The starting design was a 75-residue helical minibinder that laid its first two helices against a DsrE/DsrF-like family protein from Desulfoluna. All structures here were modelled rather than measured, so every effect on binding is a prediction.

Target sequence: MTAQQTPFALFAYRQEPGCFIHVLLNGLDLSDKGHPVKIVLEGPATTLLSELESLDAPLPALFKKASDLGLIDGYCLACATKLGAREGAEASGLAPLSDMSGHPSIARYVEKGYTVINF

Starting binder: GRERREREERRRRYFIIKLRRFLNYLESKKPSREEARKQARIFALNHEDEMERLEEQPDEEIEEYVRMLRDIESQ

On binder helix 1, Y14 lay along the target's G93–P96 loop, K18 formed a salt bridge with target D73, and R21, F22 and Y25 gathered around target D68 and L69. On helix 2, I42 and N46 met the target's G34–K38 stretch, while F43 and H47 rested on target G70. Binder K38 and D49 formed salt bridges with target D32 and K112, respectively. This design was the first template, the running best on which mutations were made.

Trial 1 introduced Y14M+F22Y+L45M, and the predicted effect was strongly negative. The binder could no longer be placed reliably on the target. Losing the Y14 ring from the target's G93–P96 loop may have contributed, as may adding a hydroxyl beside target L69.

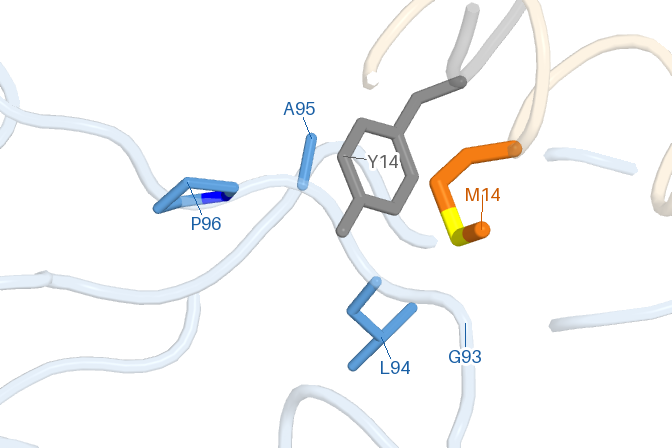
Y14M beside target G93–P96, with the old side chain gray, the new one orange and target residues blue. The close-ups each come from a single predicted structure, whose polar contacts are dashed; the text counts only contacts that most of the models share.

With R11E+F22M+F43M in trial 2, computed binding went down. Binder E11 turned a like-charge approach to target R108 into a salt bridge. M22 touched target L69 and G70, while residue 43 shifted from G70 to L69. Exchanging two rigid rings for flexible chains may have cost more than the charge pair returned.

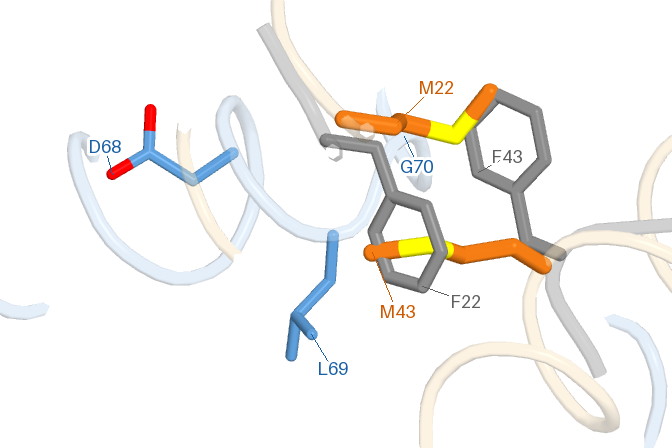
F22M and F43M with target D68, L69 and G70.

Trial 3, R11Y+Y25M+F43K, was predicted to be very harmful, and no dependable binding mode emerged. In the template, Y25 covered target D68 and L69, and F43 covered target G70. Both rings were removed, and a charged lysine may have been poorly suited to the second site.

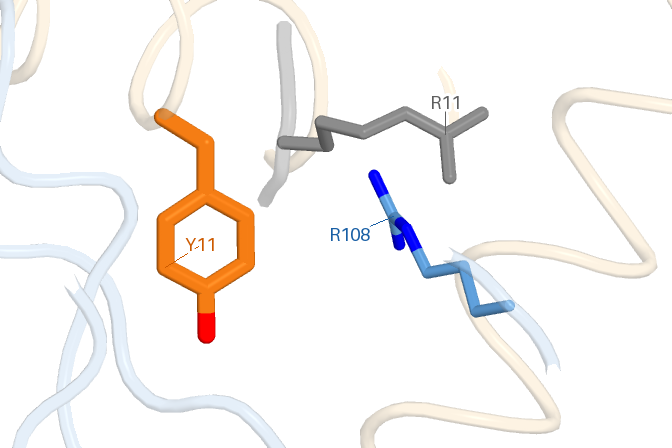
R11Y near target R108, with the variant laid onto the template's pose.

Y14R+F22G+I42K followed in trial 4, and the modelled interface deteriorated sharply, leaving the binder's position uncertain. Charged side chains replaced those that had packed against target G93–P96 and G34. Glycine removed a ring from beside target L69 and, being a poor helix former, could also have loosened helix 1.

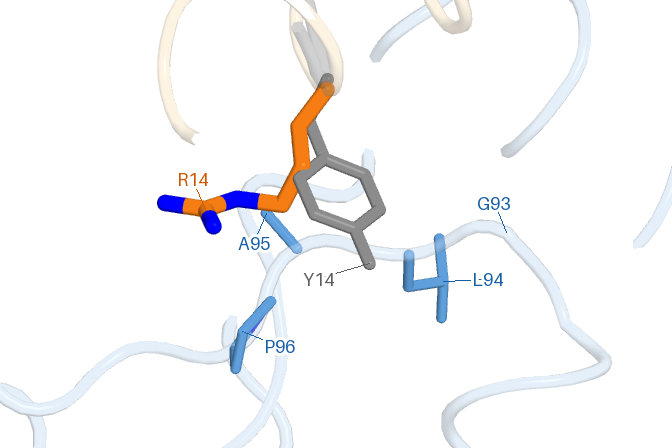
Y14R superimposed on the template's pose, beside target G93–P96.

In trial 5, R21I+Y25N+Q39F sent computed binding far down, with no trustworthy complex to inspect. Binder R21 had lain against target D68 and hydrogen-bonded to the backbone of target S92, a bond an isoleucine side chain cannot make. The other two mutations altered residues touching target L69, so the cause could not be narrowed down.

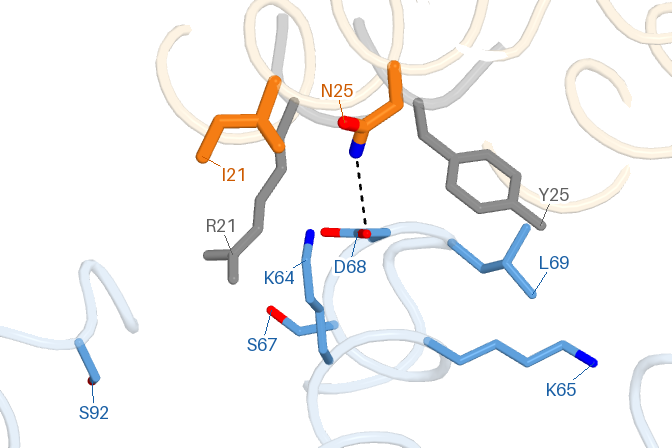
R21I and Y25N with target K64, K65, S67–L69 and S92.

Trial 6 tested R11W+Y14F+I17L, which was predicted to be harmless but no improvement, so the template stayed. F14 kept the packing along target G93–P96, suggesting that the ring mattered more than the hydroxyl. W11 found no lasting partner, and L17 only grazed target G93, as isoleucine had. Binder R21 lost its bond to target S92 without evident cost.

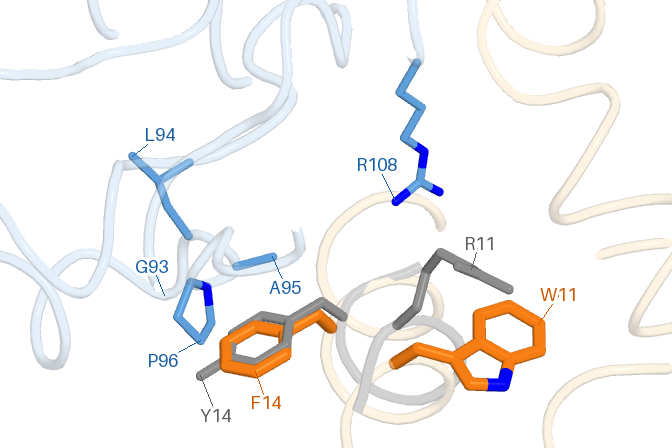
Y14F and R11W with target G93–P96 and R108.

For R10W+Y14W+K38H in trial 7, the predicted effect was negative. The tryptophans preserved their predecessors' contacts with the target's G93–P96 loop. Binder H38 still hydrogen-bonded to the backbone of target D32 but lacked the lysine's packing and salt bridge. Either that loss or the bulkier rings could have been responsible.

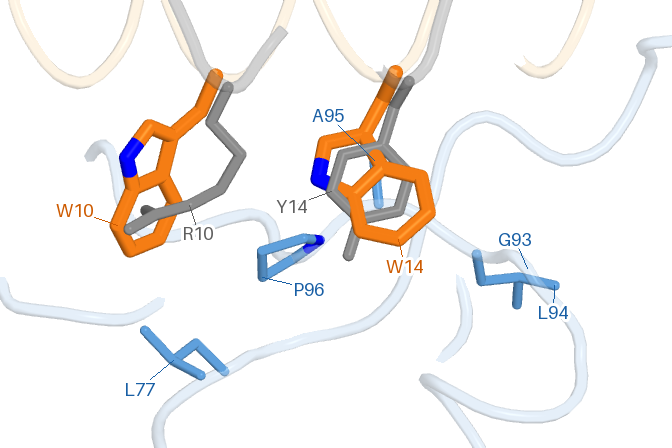
Y14W and R10W with target L77 and G93–P96.

Trial 8 combined R21W+F22M+D49E and was predicted to be severely harmful. No convincing placement was found, so only the old contacts offered clues. Tryptophan put a bulky, neutral ring where arginine had met the acidic target D68. The other mutations removed a ring from beside target L69 and lengthened the partner of target K112.

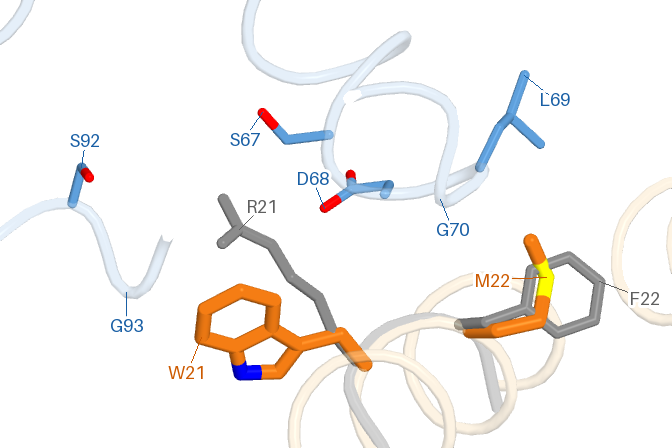
R21W and F22M overlaid on the template's pose, with target S67–G70, S92 and G93.

With I42L+H47Y+Y65L in trial 9, computed binding went up. L42 reached target P36 as well as G34, perhaps because leucine branches farther from the backbone than isoleucine. Y47 kept the packing on target G70 and added a hydrogen bond to its backbone. Binder K18 and N46 gained hydrogen bonds to the target's D73 backbone and Y114, respectively. Residue 65, on helix 3, had no steady target contact before or after. No mutation was tested alone, and all three entered the template.

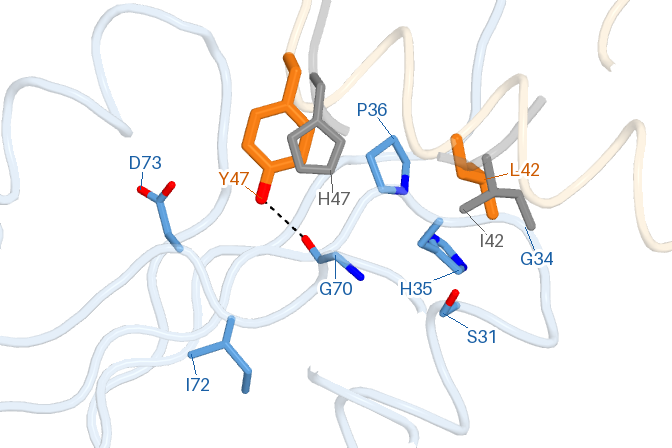
I42L and H47Y with target S31, G34–P36, G70, I72 and D73.

Trial 10, Y14F+K18R+Y47N, left computed binding about level and was not adopted. F14 again covered the target's G93–P96 loop. R18 retained the salt bridge and backbone bond with target D73, though it approached the like charge of target K38. N47 barely reached target G70, so the tyrosine's contacts were apparently dispensable, or offset by gains such as a salt bridge from binder R11 to target D99.

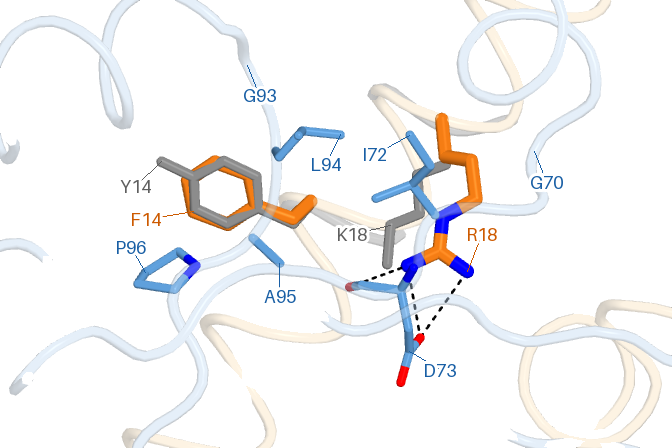
Y14F and K18R with target G70, I72, D73 and G93–P96.

Under K18Y+N46Y+E50D in trial 11, the modelled interface deteriorated badly, and the binder sat in a different pose. Y18 touched target M1 instead of D73. Y46 gave up the backbone hydrogen bonds with target V37 and K38 and lay against target Q4, P7, P36 and Y114. D50 paired with target K38, which apparently could not make up for replacing two polar anchors with large rings.

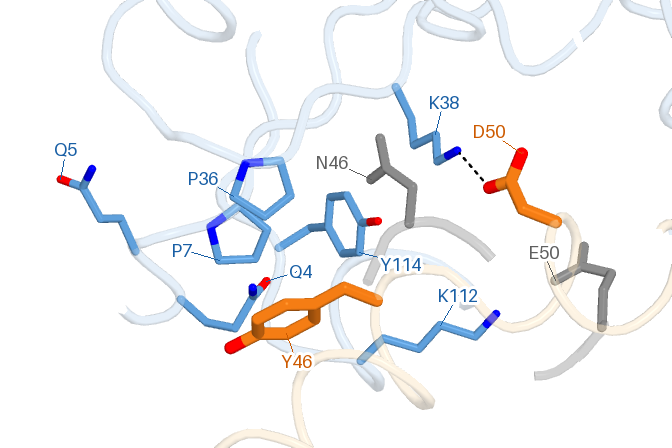
N46Y and E50D with target Q4, Q5, P7, P36, K38, K112 and Y114.

Trial 12 made R7H+K18L+Y25F, with a negative predicted effect. F25 held the same contacts with target D68 and L69 as tyrosine. L18 rested on target G70 but could not replace the lysine's polar bonds to D73, and H7 lost the arginine's contact with target D99. These losses seemed the likelier causes.

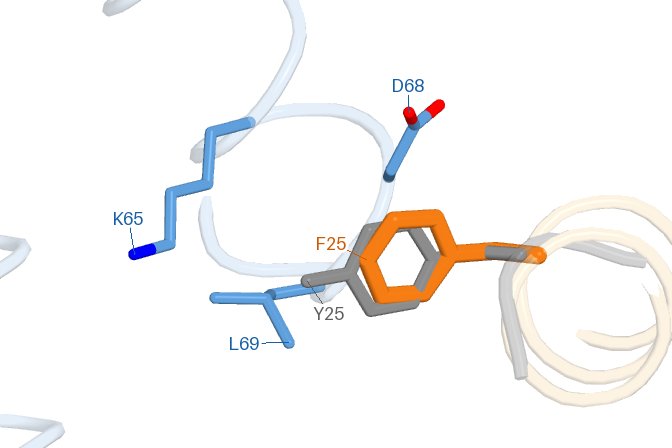
Y25F with target K65, D68 and L69.

I17E+K18R+L42V, in trial 13, was predicted to be harmful. R18 kept its hold on target D73, while E17 lost a faint contact with target G93. The shorter V42 touched target G34 but no longer P36, and binder N46 lost its bond to target Y114. Since K18R had been tolerated in trial 10, the valine or the new acid was more suspect.

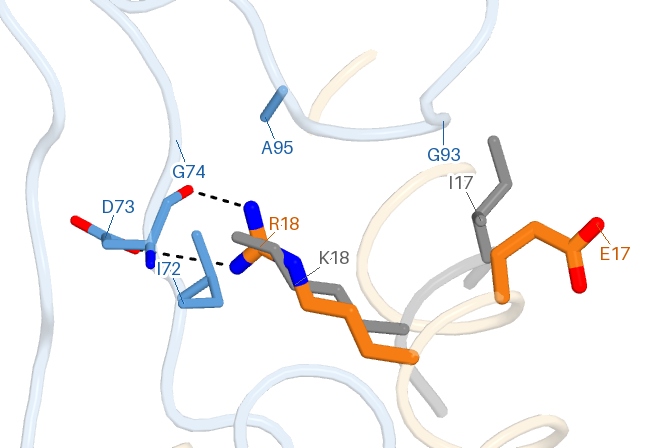
K18R and I17E with target I72–G74, G93 and A95.

Trial 14 introduced Q39R+L45E+E55R, and the modelled interface improved. Like the glutamine, R39 lay against target L69, but it also hydrogen-bonded to target S31 and formed a salt bridge with D32, which binder K38 relinquished. Arginine's long stem and charged tip seemed to suit this mixed patch despite nearby target K65. Residue 45 moved from target P36 to Q4, and residue 55 stayed out of the interface. The three mutations were carried forward together, their separate contributions unresolved.

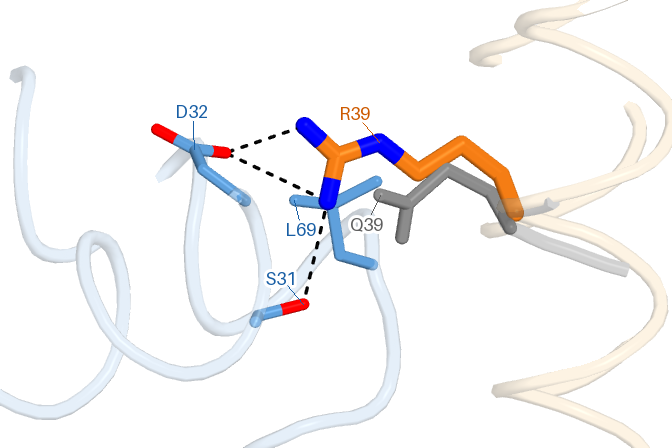
Q39R with target S31, D32 and L69.

In trial 15, M51I+E56R+E64R had a neutral predicted effect, and the template was kept. None of these binder positions made steady contact with the target before or after, consistent with their tolerating even two charge reversals.

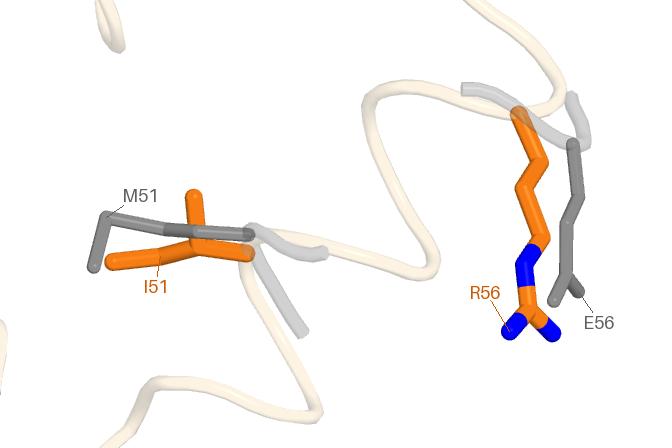
M51I and E56R, with no target residue near enough to draw.

After F22L+E50D+D59T in trial 16, computed binding was essentially unchanged, and the mutations were set aside. L22 preserved the packing on target L69, and its backbone hydrogen-bonded to that of target D68, so a ring did not seem essential here. Residues 50 and 59 remained uninvolved. Binder K18 lost its salt bridge with target D73 but gained packing against it.

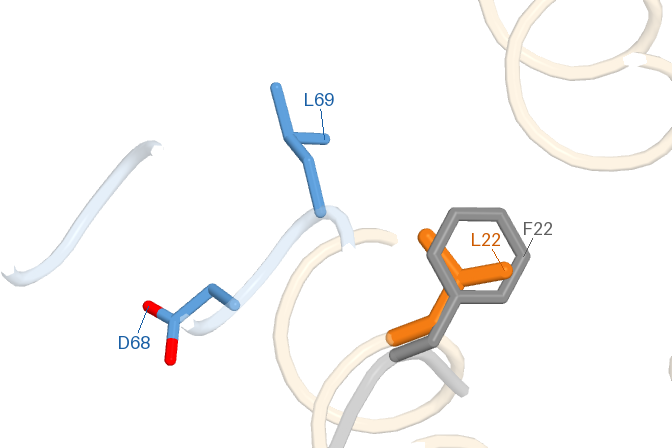
F22L with target D68 and L69.

Trial 17, I17M+R21N+K38R, had a strongly negative predicted effect. M17 still only brushed target G93, and binder R38 kept the bond to the backbone of target D32. The short N21, however, lost the hydrogen bond to target S67 and most of the contact with D68, making it the most plausible cause.

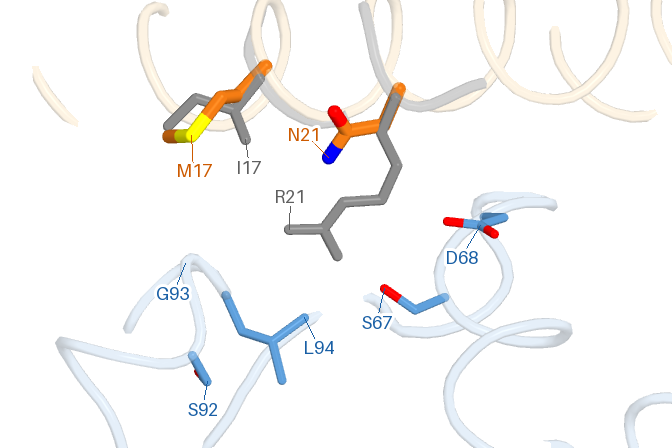
R21N and I17M with target S67, D68 and S92–L94.

With I17L+R21K+L42R in trial 18, computed binding went down steeply, and the binder had no reliable position. I17L had been tolerated in trial 6, which pointed toward the other two. K21 kept the charge but not arginine's broad hydrogen-bonding tip, while R42 brought a long, charged chain to the site where leucine had met target G34 and P36.

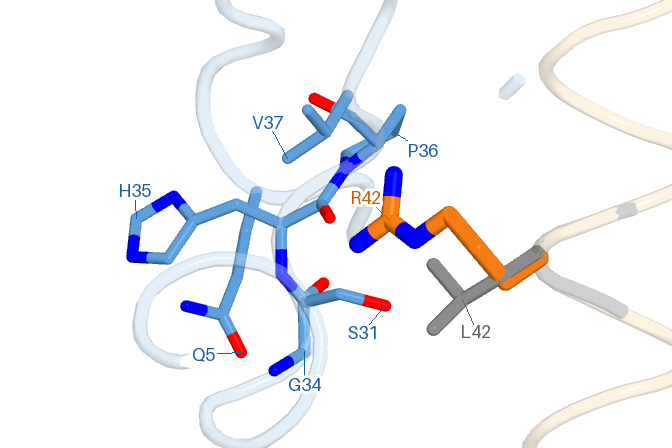
L42R laid onto the template's pose, with target Q5, S31 and G34–V37.

The best design overall came from trial 14 and carried Q39R+I42L+L45E+H47Y+E55R+Y65L. Its predicted binding was better than that of the starting design, and its interface was modelled with confidence.

Final binder: GRERREREERRRRYFIIKLRRFLNYLESKKPSREEARKRARLFAENYEDEMERLREQPDEEIEELVRMLRDIESQ

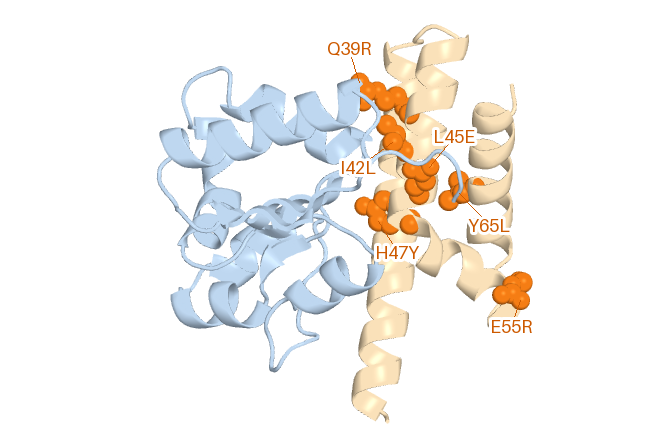
The final complex, with the target pale blue, the binder pale orange and side chains that differ from the start as orange spheres.

On binder helix 1, the predictions favor tyrosine or phenylalanine at 14 against the target's G93–P96 loop, lysine or possibly arginine at 18 beside target D73, and arginine at 21 reaching target S67 and D68. Target L69 is best covered by phenylalanine or leucine at 22 and an aromatic ring at 25. On helix 2, they favor arginine at 39 for target S31 and D32, leucine at 42 for target G34 and P36, and asparagine at 46 to bond with the target's backbone. F43 and Y47 cover target G70, though position 47 appears more forgiving, and D49 pairs with target K112.

The predictions argue against replacing R21, placing positive charge at 42 or 43, removing the ring at 14, or trading the polar residues at 18 and 46 for hydrophobic or aromatic ones. They also suggest that an added salt bridge need not compensate for disturbed packing. Because mutations were always tested in groups, each of these preferences remains an inference.